The surface covered by the binder is a patch of helices and adjoining loops on a helix-turn-helix transcriptional regulator from Microvirga, and it presents a mixture of charged, polar and hydrophobic side chains. The binder is an antibody Fv. All structures and effects on binding described here are computed predictions, not measurements.

The target sequence is: MMLTHQKLWQAIDTVAENCSLTASGLARKCGLDATTFNASKRISPDGRERWPSTETLSKVLEVAGMDLVAFGELVNSLPENPKPQPQKRRREIVQEAAKA

The starting design is: VH: EVQLQESGPSLVKPSQTLSLTCSVTGDSVKFYRSSWIRKFPGNKLEYMGYILNPSNIYYHPSLKSRISITRDTSKNQYYLQLNSVTTEDTATYYCARGSMSYWGQGTSVTVSS VL: DIVLTQSPATLSVTPGDSVSLSCRASQSVDEGLHWYQQKSHESPRLLIKYISTLQSGIPSRFSGSGSGTDFTLSINSVETEDFGMYFCQQTYTDNSTFGGGTKLEIK

A model of the two together, with the target as the first chain:
């Protein structure tokens, strides 16, 4: 079973729920900017998948009191949903950058 | 969809142990917080505790000496054991999961001679 | 224990009225404040999670607001199916607690 972007973020959301925290609450507990785990930060405006760093993941696991084996088992238990469709926001961002 | 169902006796004698089962479908008790809540006559709710895993269990301080919450991941069930019950433990007992998004239907338990 | 004080204890209204239910915490609960409805012979139903997040399937006439220690559940234009008990819950601590409830009843 392979680690995917969807499964990783679902697992982080599960950790937040198990700690009775919002995504913002978990980010703050990790000593990170409150928006770090927001859904809008998980896919860039041009549709690229955004993954947390291994350092960020380590902070998440420390807050959760969860070792890497338990986290891996959680990730492997999660379903793979259909892929999200590409967003036309990529074009909007490229056009905005070209103005600068 | 997550579904929960409580089961167990509806009548327990004082000083005995109340044992309840929560049967879960739609997610795994292995990875998600599993809670017990009770509602007393008079509509007062008490959060009794949770199990996330055997190393991460919480019990309400007033129940700590007589409560046990355990799970069986192979059956996808979790359990409440409340020792030395009195009539004050008469309540409707609920199991709940997912930051309390999913509740069982509740089971009425009377403690009486 | 974090005590949640709900007021009023009973609120008698006519369908169509707009109402606000109060929940005050004895100390800050950050964003860990949730609202439930419980009708007779039913399990609690989660309405609002984390102060203001409306749950799927809950009518938009329900809303939540507040911060820190003072929280409000608002119902715009109460409908007949809305009568029942309303509870707040804090999950800021593992020793989660519920408010004493507000009974919403028909005048």

Binder residues carry the prefix H: (heavy chain) or L: (light chain) and are numbered sequentially along each chain; target residues have no prefix. Initially, in CDR-H1, H:Lys30 pairs with Glu73, H:Phe31 lies against Glu73, Leu74 and Ser77, and H:Arg33 hydrogen-bonds to Asn18 and Ser20. In the light chain, L:Asp30 and L:Glu31 pair with Arg28, while L:Tyr50 covers Leu21 and Thr22. Each variant is made from, and compared with, the best design so far, called the template.

Mutating H:Tyr32 to Arg is, in summary, a predicted improvement. The tyrosine rests against Thr14; the arginine keeps that contact, adds a hydrogen bond to Thr14 and forms a salt bridge with Glu17. A long, positive side chain appears to suit this acidic part of the helix, and the variant becomes the template.

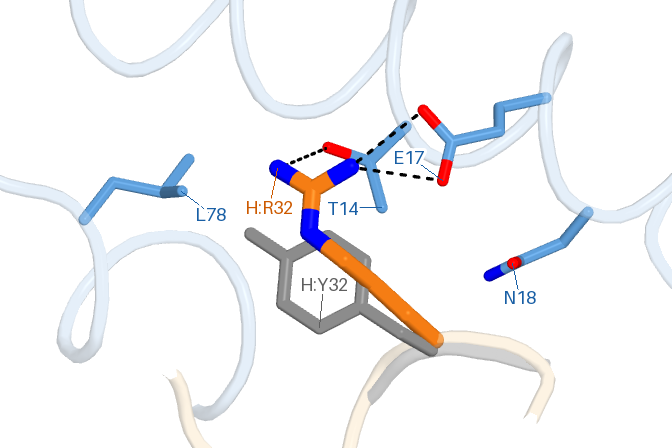
H:Tyr32 to Arg beside Thr14, Glu17 and Asn18, with the old side chain in gray, the new one in orange and target residues in blue. These views use one predicted model apiece and draw its polar contacts as dashes; the text follows the consensus of the predictions, so the two can differ.

Per the model, L:Glu31 to Tyr probably lowers affinity for the target. The glutamate hydrogen-bonds to Thr22 and pairs with Arg28, whereas the neutral ring only grazes both. A new backbone hydrogen bond from H:Ser99 to Glu17 apparently fails to compensate, and the template is retained.

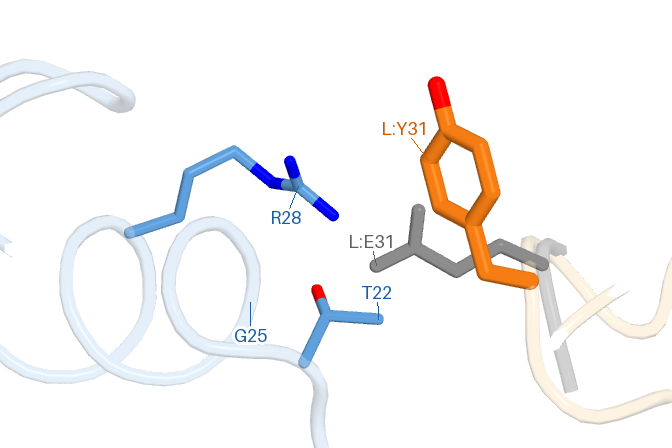
L:Glu31 to Tyr beside Thr22, Gly25 and Arg28.

If H:Arg33 is changed to Lys and L:Glu31 to Asp, the Fv is expected to bind far less strongly. Both charges are conserved, but the shorter aspartate loses the salt bridge to Arg28, and the lysine lacks the hydrogen bonds to Ser20 and from its own backbone to Asn18. The pose also shifts, and H:Ser99 no longer rests on Glu17. Neither mutation can be blamed alone, and the variant is set aside.

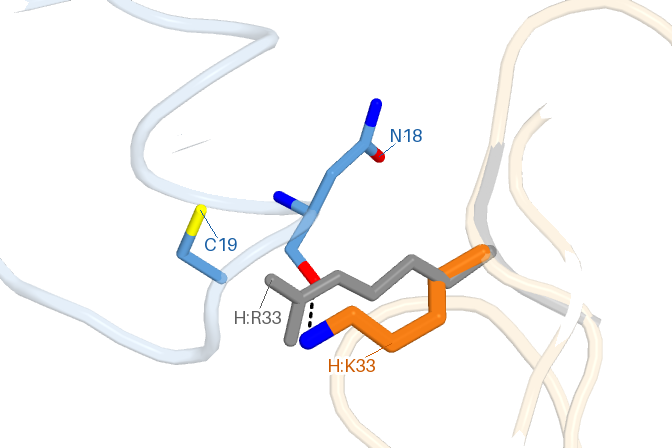
H:Arg33 to Lys near Asn18 and Cys19, with the old binder superposed on the new pose.

The combination of H:Arg33 to Lys, H:Leu52 to Asn and H:Asn56 to Ser stabilizes the modelled complex. Here the lysine preserves the arginine's contacts with Asn18 and Ser20, so it can be accommodated. H:Asn52 stays against Asn18 and adds a hydrogen bond to its backbone, which a leucine side chain cannot make. Neither residue at H:56 holds a lasting contact. Elsewhere, H:Pro54 settles against Met66 and H:Arg32 loses its hydrogen bond to Thr14. The new polar contact may contribute, but the gain belongs to the three mutations together, and all enter the template.

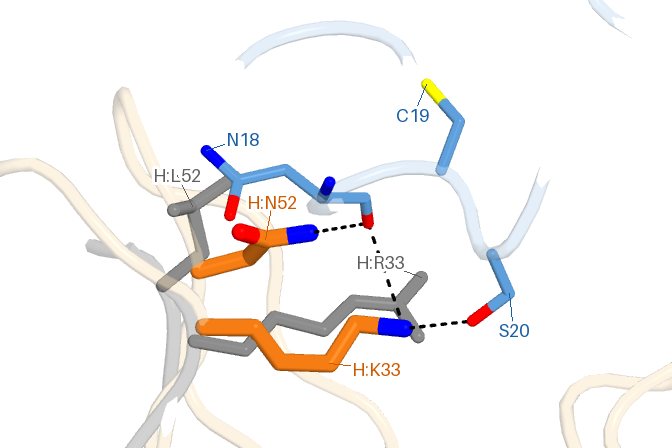
H:Arg33 to Lys and H:Leu52 to Asn beside Asn18, Cys19 and Ser20.

H:Phe31 to Tyr amounts to a large predicted setback and is not kept. Both rings lie against Glu73, Leu74 and Ser77, and the backbone hydrogen bond to Asn18 persists, so the contacts do not explain the result. One possibility is that the site has no room or polar partner for the added hydroxyl.

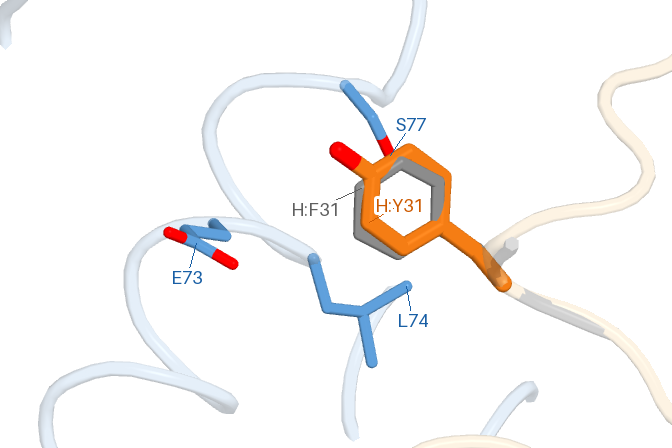
H:Phe31 to Tyr beside Glu73, Leu74 and Ser77.

According to the model, H:Ser28 to Leu with H:Ser34 to Trp probably boosts affinity. Neither serine engages the target consistently. The leucine merely brushes Ser77, the tryptophan makes no persistent contact, and H:Asn52 loses its packing against Asn18. These contacts do not account for the gain, although an indirect effect on the shape of CDR-H1 is conceivable. Both mutations are carried forward.

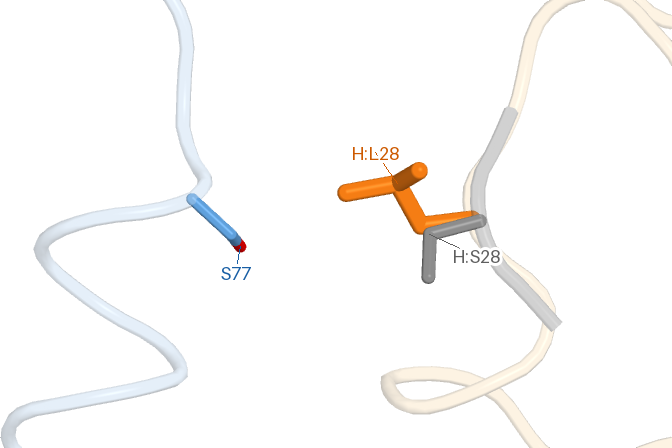
H:Ser28 to Leu near Ser77.

With L:Asp30 changed to Asn and L:Thr91 to Asp, the Fv is predicted to bind less strongly. The neutral amide gives up the salt bridge with Arg28, while L:91 remains at the margin of Ser20, and L:Tyr50 loses its own contact with that serine. The missing charge pair is a plausible cause, though it is not isolated. The template stands.

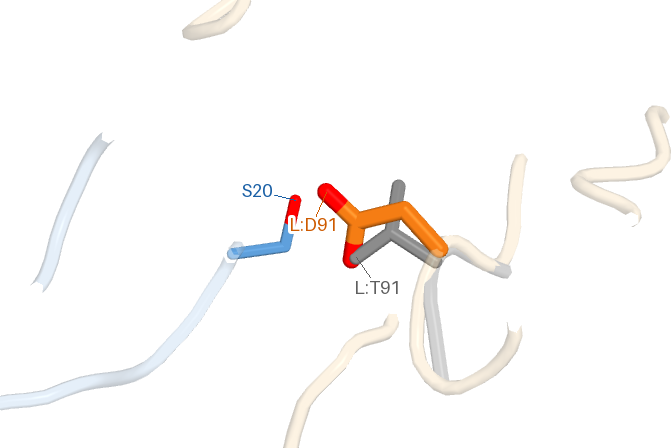
L:Thr91 to Asp near Ser20.

Together, H:Leu28 to Phe, H:Arg32 to Lys and L:Tyr50 to Leu greatly destabilize the computed complex. In the template, H:Leu28 skims Ser77, H:Arg32 engages Thr14 and Glu17, and L:Tyr50 spans Ser20, Leu21 and Thr22 while hydrogen-bonding to the Leu21 backbone. The variant cannot be placed reliably on the target, so its contacts and the share of each mutation are unknown. None is adopted.

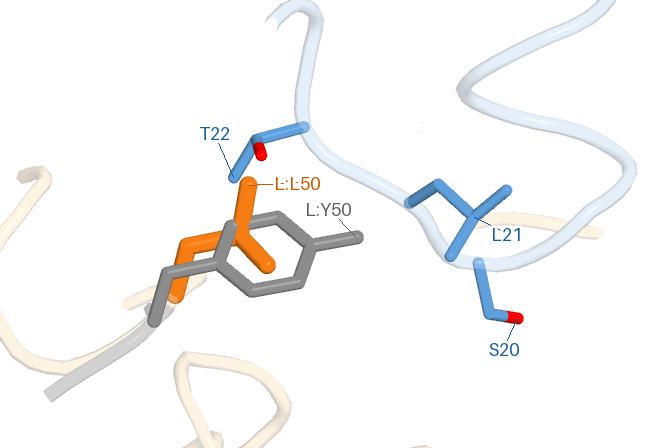
L:Tyr50 to Leu with Ser20, Leu21 and Thr22.

For H:Arg32 to Asn, the prediction is a large setback. The short, neutral side chain makes only glancing contact with Thr14 and Asn18 and has no salt bridge with Glu17. This supports the inference that reach and charge matter here, and the arginine stays.

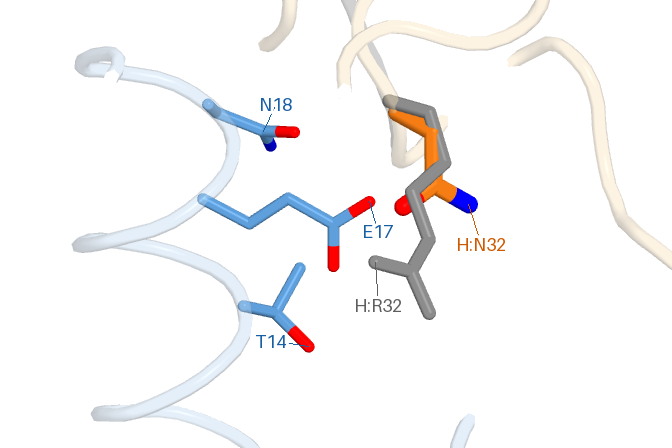
H:Arg32 to Asn beside Thr14, Glu17 and Asn18.

The model indicates that H:Asn52 to Glu with H:Arg97 to Ser probably lowers affinity sharply. In the template, H:Asn52 hydrogen-bonds to the Asn18 backbone and H:Arg97 pairs with Glu17. Adding an acid and removing a base near that glutamate may be electrostatically unfavorable, but no dependable pose is available to check this. The variant is discarded.

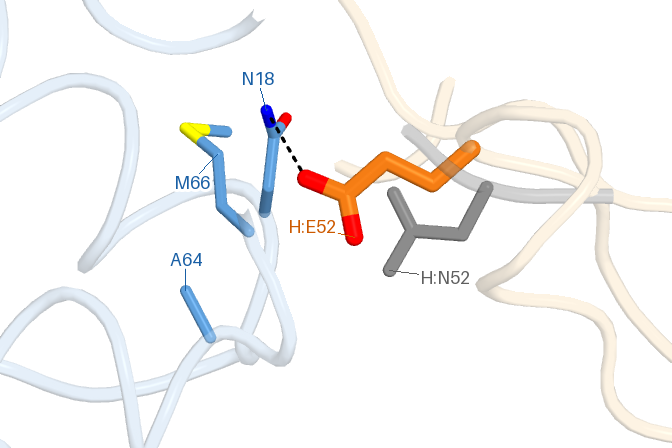
H:Asn52 to Glu with Asn18, Ala64 and Met66.

If H:Ser99 is mutated to Thr, the Fv is expected to bind about as strongly. The serine touches and hydrogen-bonds to Glu17, while the threonine maintains neither interaction. These contacts seem dispensable, perhaps because H:Arg32 and H:Arg97 already engage the glutamate. The template keeps its serine.

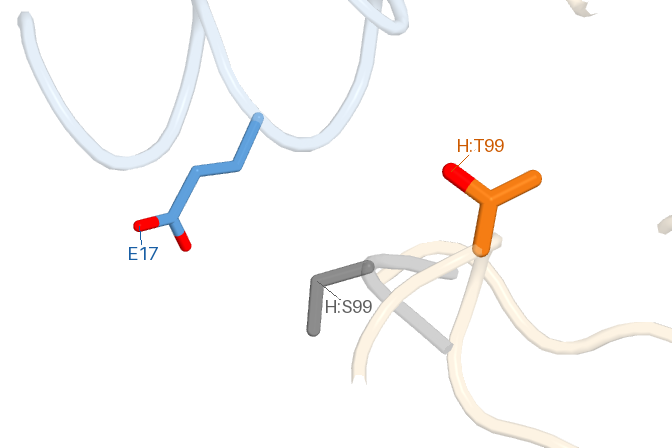
H:Ser99 to Thr near Glu17.

The predicted outcome of H:Phe31 to Asp, H:Ser99 to Gly and L:Glu31 to His is a much less stable complex. The mutations remove the ring against Leu74, the hydroxyl at Glu17 and the acid paired with Arg28. A charge beside Leu74 could be costly, but the pose is too uncertain to assign a cause, and the template is unchanged.

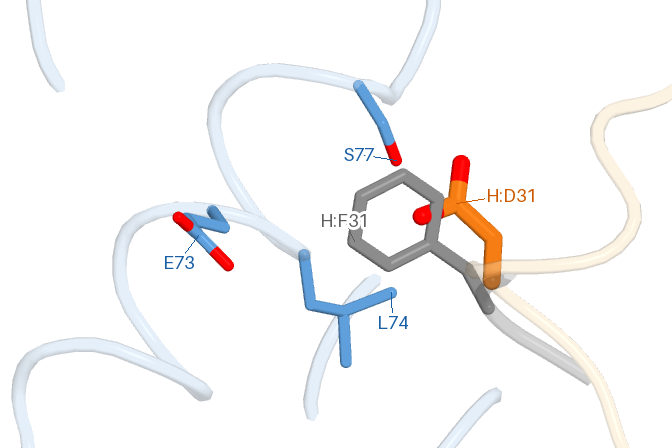
H:Phe31 to Asp near Glu73, Leu74 and Ser77, with the variant superposed on the template's pose.

Taken together, H:Pro54 to His, L:Asp30 to Gly and L:Thr91 to Asp are a large computed setback. The proline sits against Met66 and Ala70; the histidine instead meets Gly65 and Met66 and hydrogen-bonds to the Ala64 backbone. The glycine forfeits the salt bridge with Arg28, and L:91 still only skims Ser20. Also lost are H:Lys33 packing on Asn18, the H:Asn52 hydrogen bond to Asn18 and the L:Glu31 hydrogen bond to Thr22. These dispersed losses seem to outweigh the new bond, and the variant is dropped.

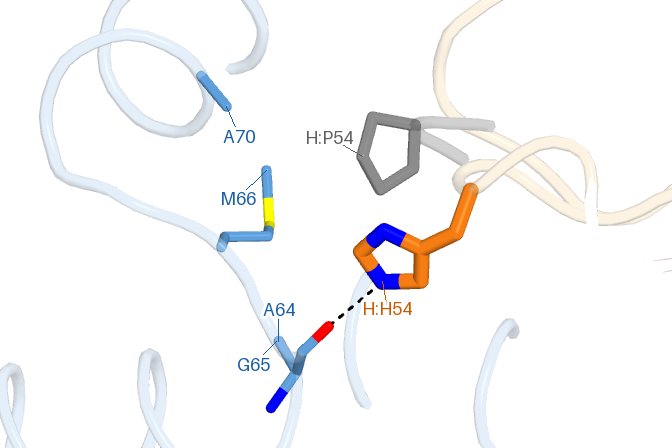
H:Pro54 to His beside Ala64, Gly65, Met66 and Ala70.

Per the model, H:Pro54 to Arg with L:Tyr50 to His probably reduces affinity greatly. The arginine reaches Gly65 and bonds to the Ala64 backbone but leaves Met66 and Ala70. The smaller histidine ring still covers Leu21 and Thr22, without the Ser20 contact or the bond to the Leu21 backbone. H:Arg32 also loses its packing on Thr14, and H:Lys33 and H:Asn52 again lose contacts with Asn18. Replacing the rigid proline may disturb its neighbors, although no variant tests this alone. Neither mutation is kept.

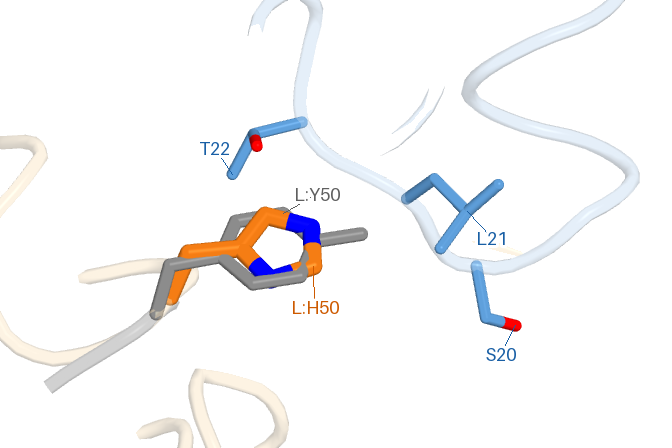
L:Tyr50 to His beside Ser20, Leu21 and Thr22.

When H:Lys30 is changed to Ser and H:Phe31 to Ile, predicted binding weakens. The serine loses the salt bridge with Glu73. The isoleucine retains Leu74 and the backbone hydrogen bond to Asn18 but no longer covers Glu73 or Ser77, although H:Leu28 now rests on the latter. Either loss could contribute, and the template is retained.

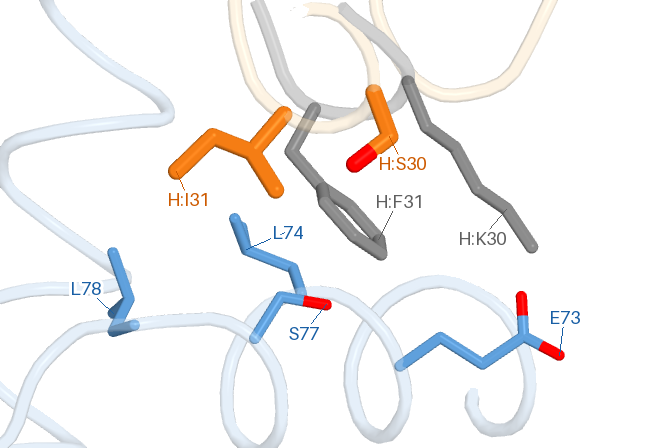
H:Phe31 to Ile and H:Lys30 to Ser beside Glu73, Leu74, Ser77 and Leu78.

L:Thr91 to Ser leaves the stability of the modelled complex essentially unchanged. Both residues make only marginal contact with Ser20, suggesting that the methyl group contributes little. The threonine remains.

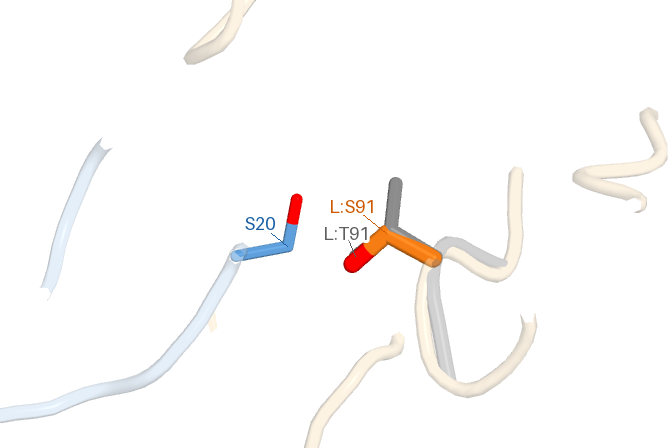
L:Thr91 to Ser near Ser20.

The best design overall therefore combines H:Ser28 to Leu, H:Tyr32 to Arg, H:Arg33 to Lys, H:Ser34 to Trp, H:Leu52 to Asn and H:Asn56 to Ser with the original light chain. It is predicted to bind far better than the starting design, and its interface is modelled with confidence.

Its sequence is: VH: EVQLQESGPSLVKPSQTLSLTCSVTGDLVKFRKWSWIRKFPGNKLEYMGYINNPSSIYYHPSLKSRISITRDTSKNQYYLQLNSVTTEDTATYYCARGSMSYWGQGTSVTVSS VL: DIVLTQSPATLSVTPGDSVSLSCRASQSVDEGLHWYQQKSHESPRLLIKYISTLQSGIPSRFSGSGSGTDFTLSINSVETEDFGMYFCQQTYTDNSTFGGGTKLEIK

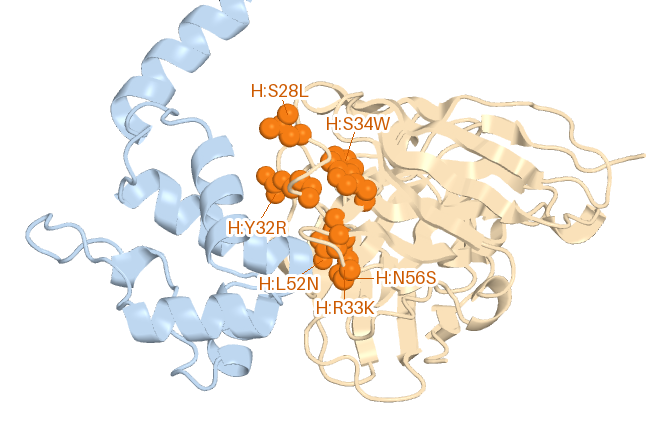
The final complex, with the target in pale blue, the binder in pale orange and side chains that differ from the start as orange spheres.

The predictions favor a binder that matches the target's charges with side chains of sufficient reach: arginines at H:32 and H:97 for Glu17, lysine at H:30 for Glu73, and L:Asp30 and L:Glu31 for Arg28. They also favor phenylalanine at H:31 against the helix bearing Leu74. Single mutations support the choices at H:31, H:32 and L:31; the others rest on contacts and combined changes. That weaker evidence also points to H:Lys33 and H:Asn52 as hydrogen-bonding partners for Asn18, H:Pro54 against Met66 and Ala70, L:Tyr50 across the loop from Ser20 to Thr22, and H:Leu28 paired with H:Trp34. Serine and threonine appear interchangeable at H:99 and L:91. The predictions disfavor tyrosine at H:31, a short neutral residue at H:32, and variants that remove or shorten the acids facing Arg28 or put a bulky residue at H:54, even when a new hydrogen bond results.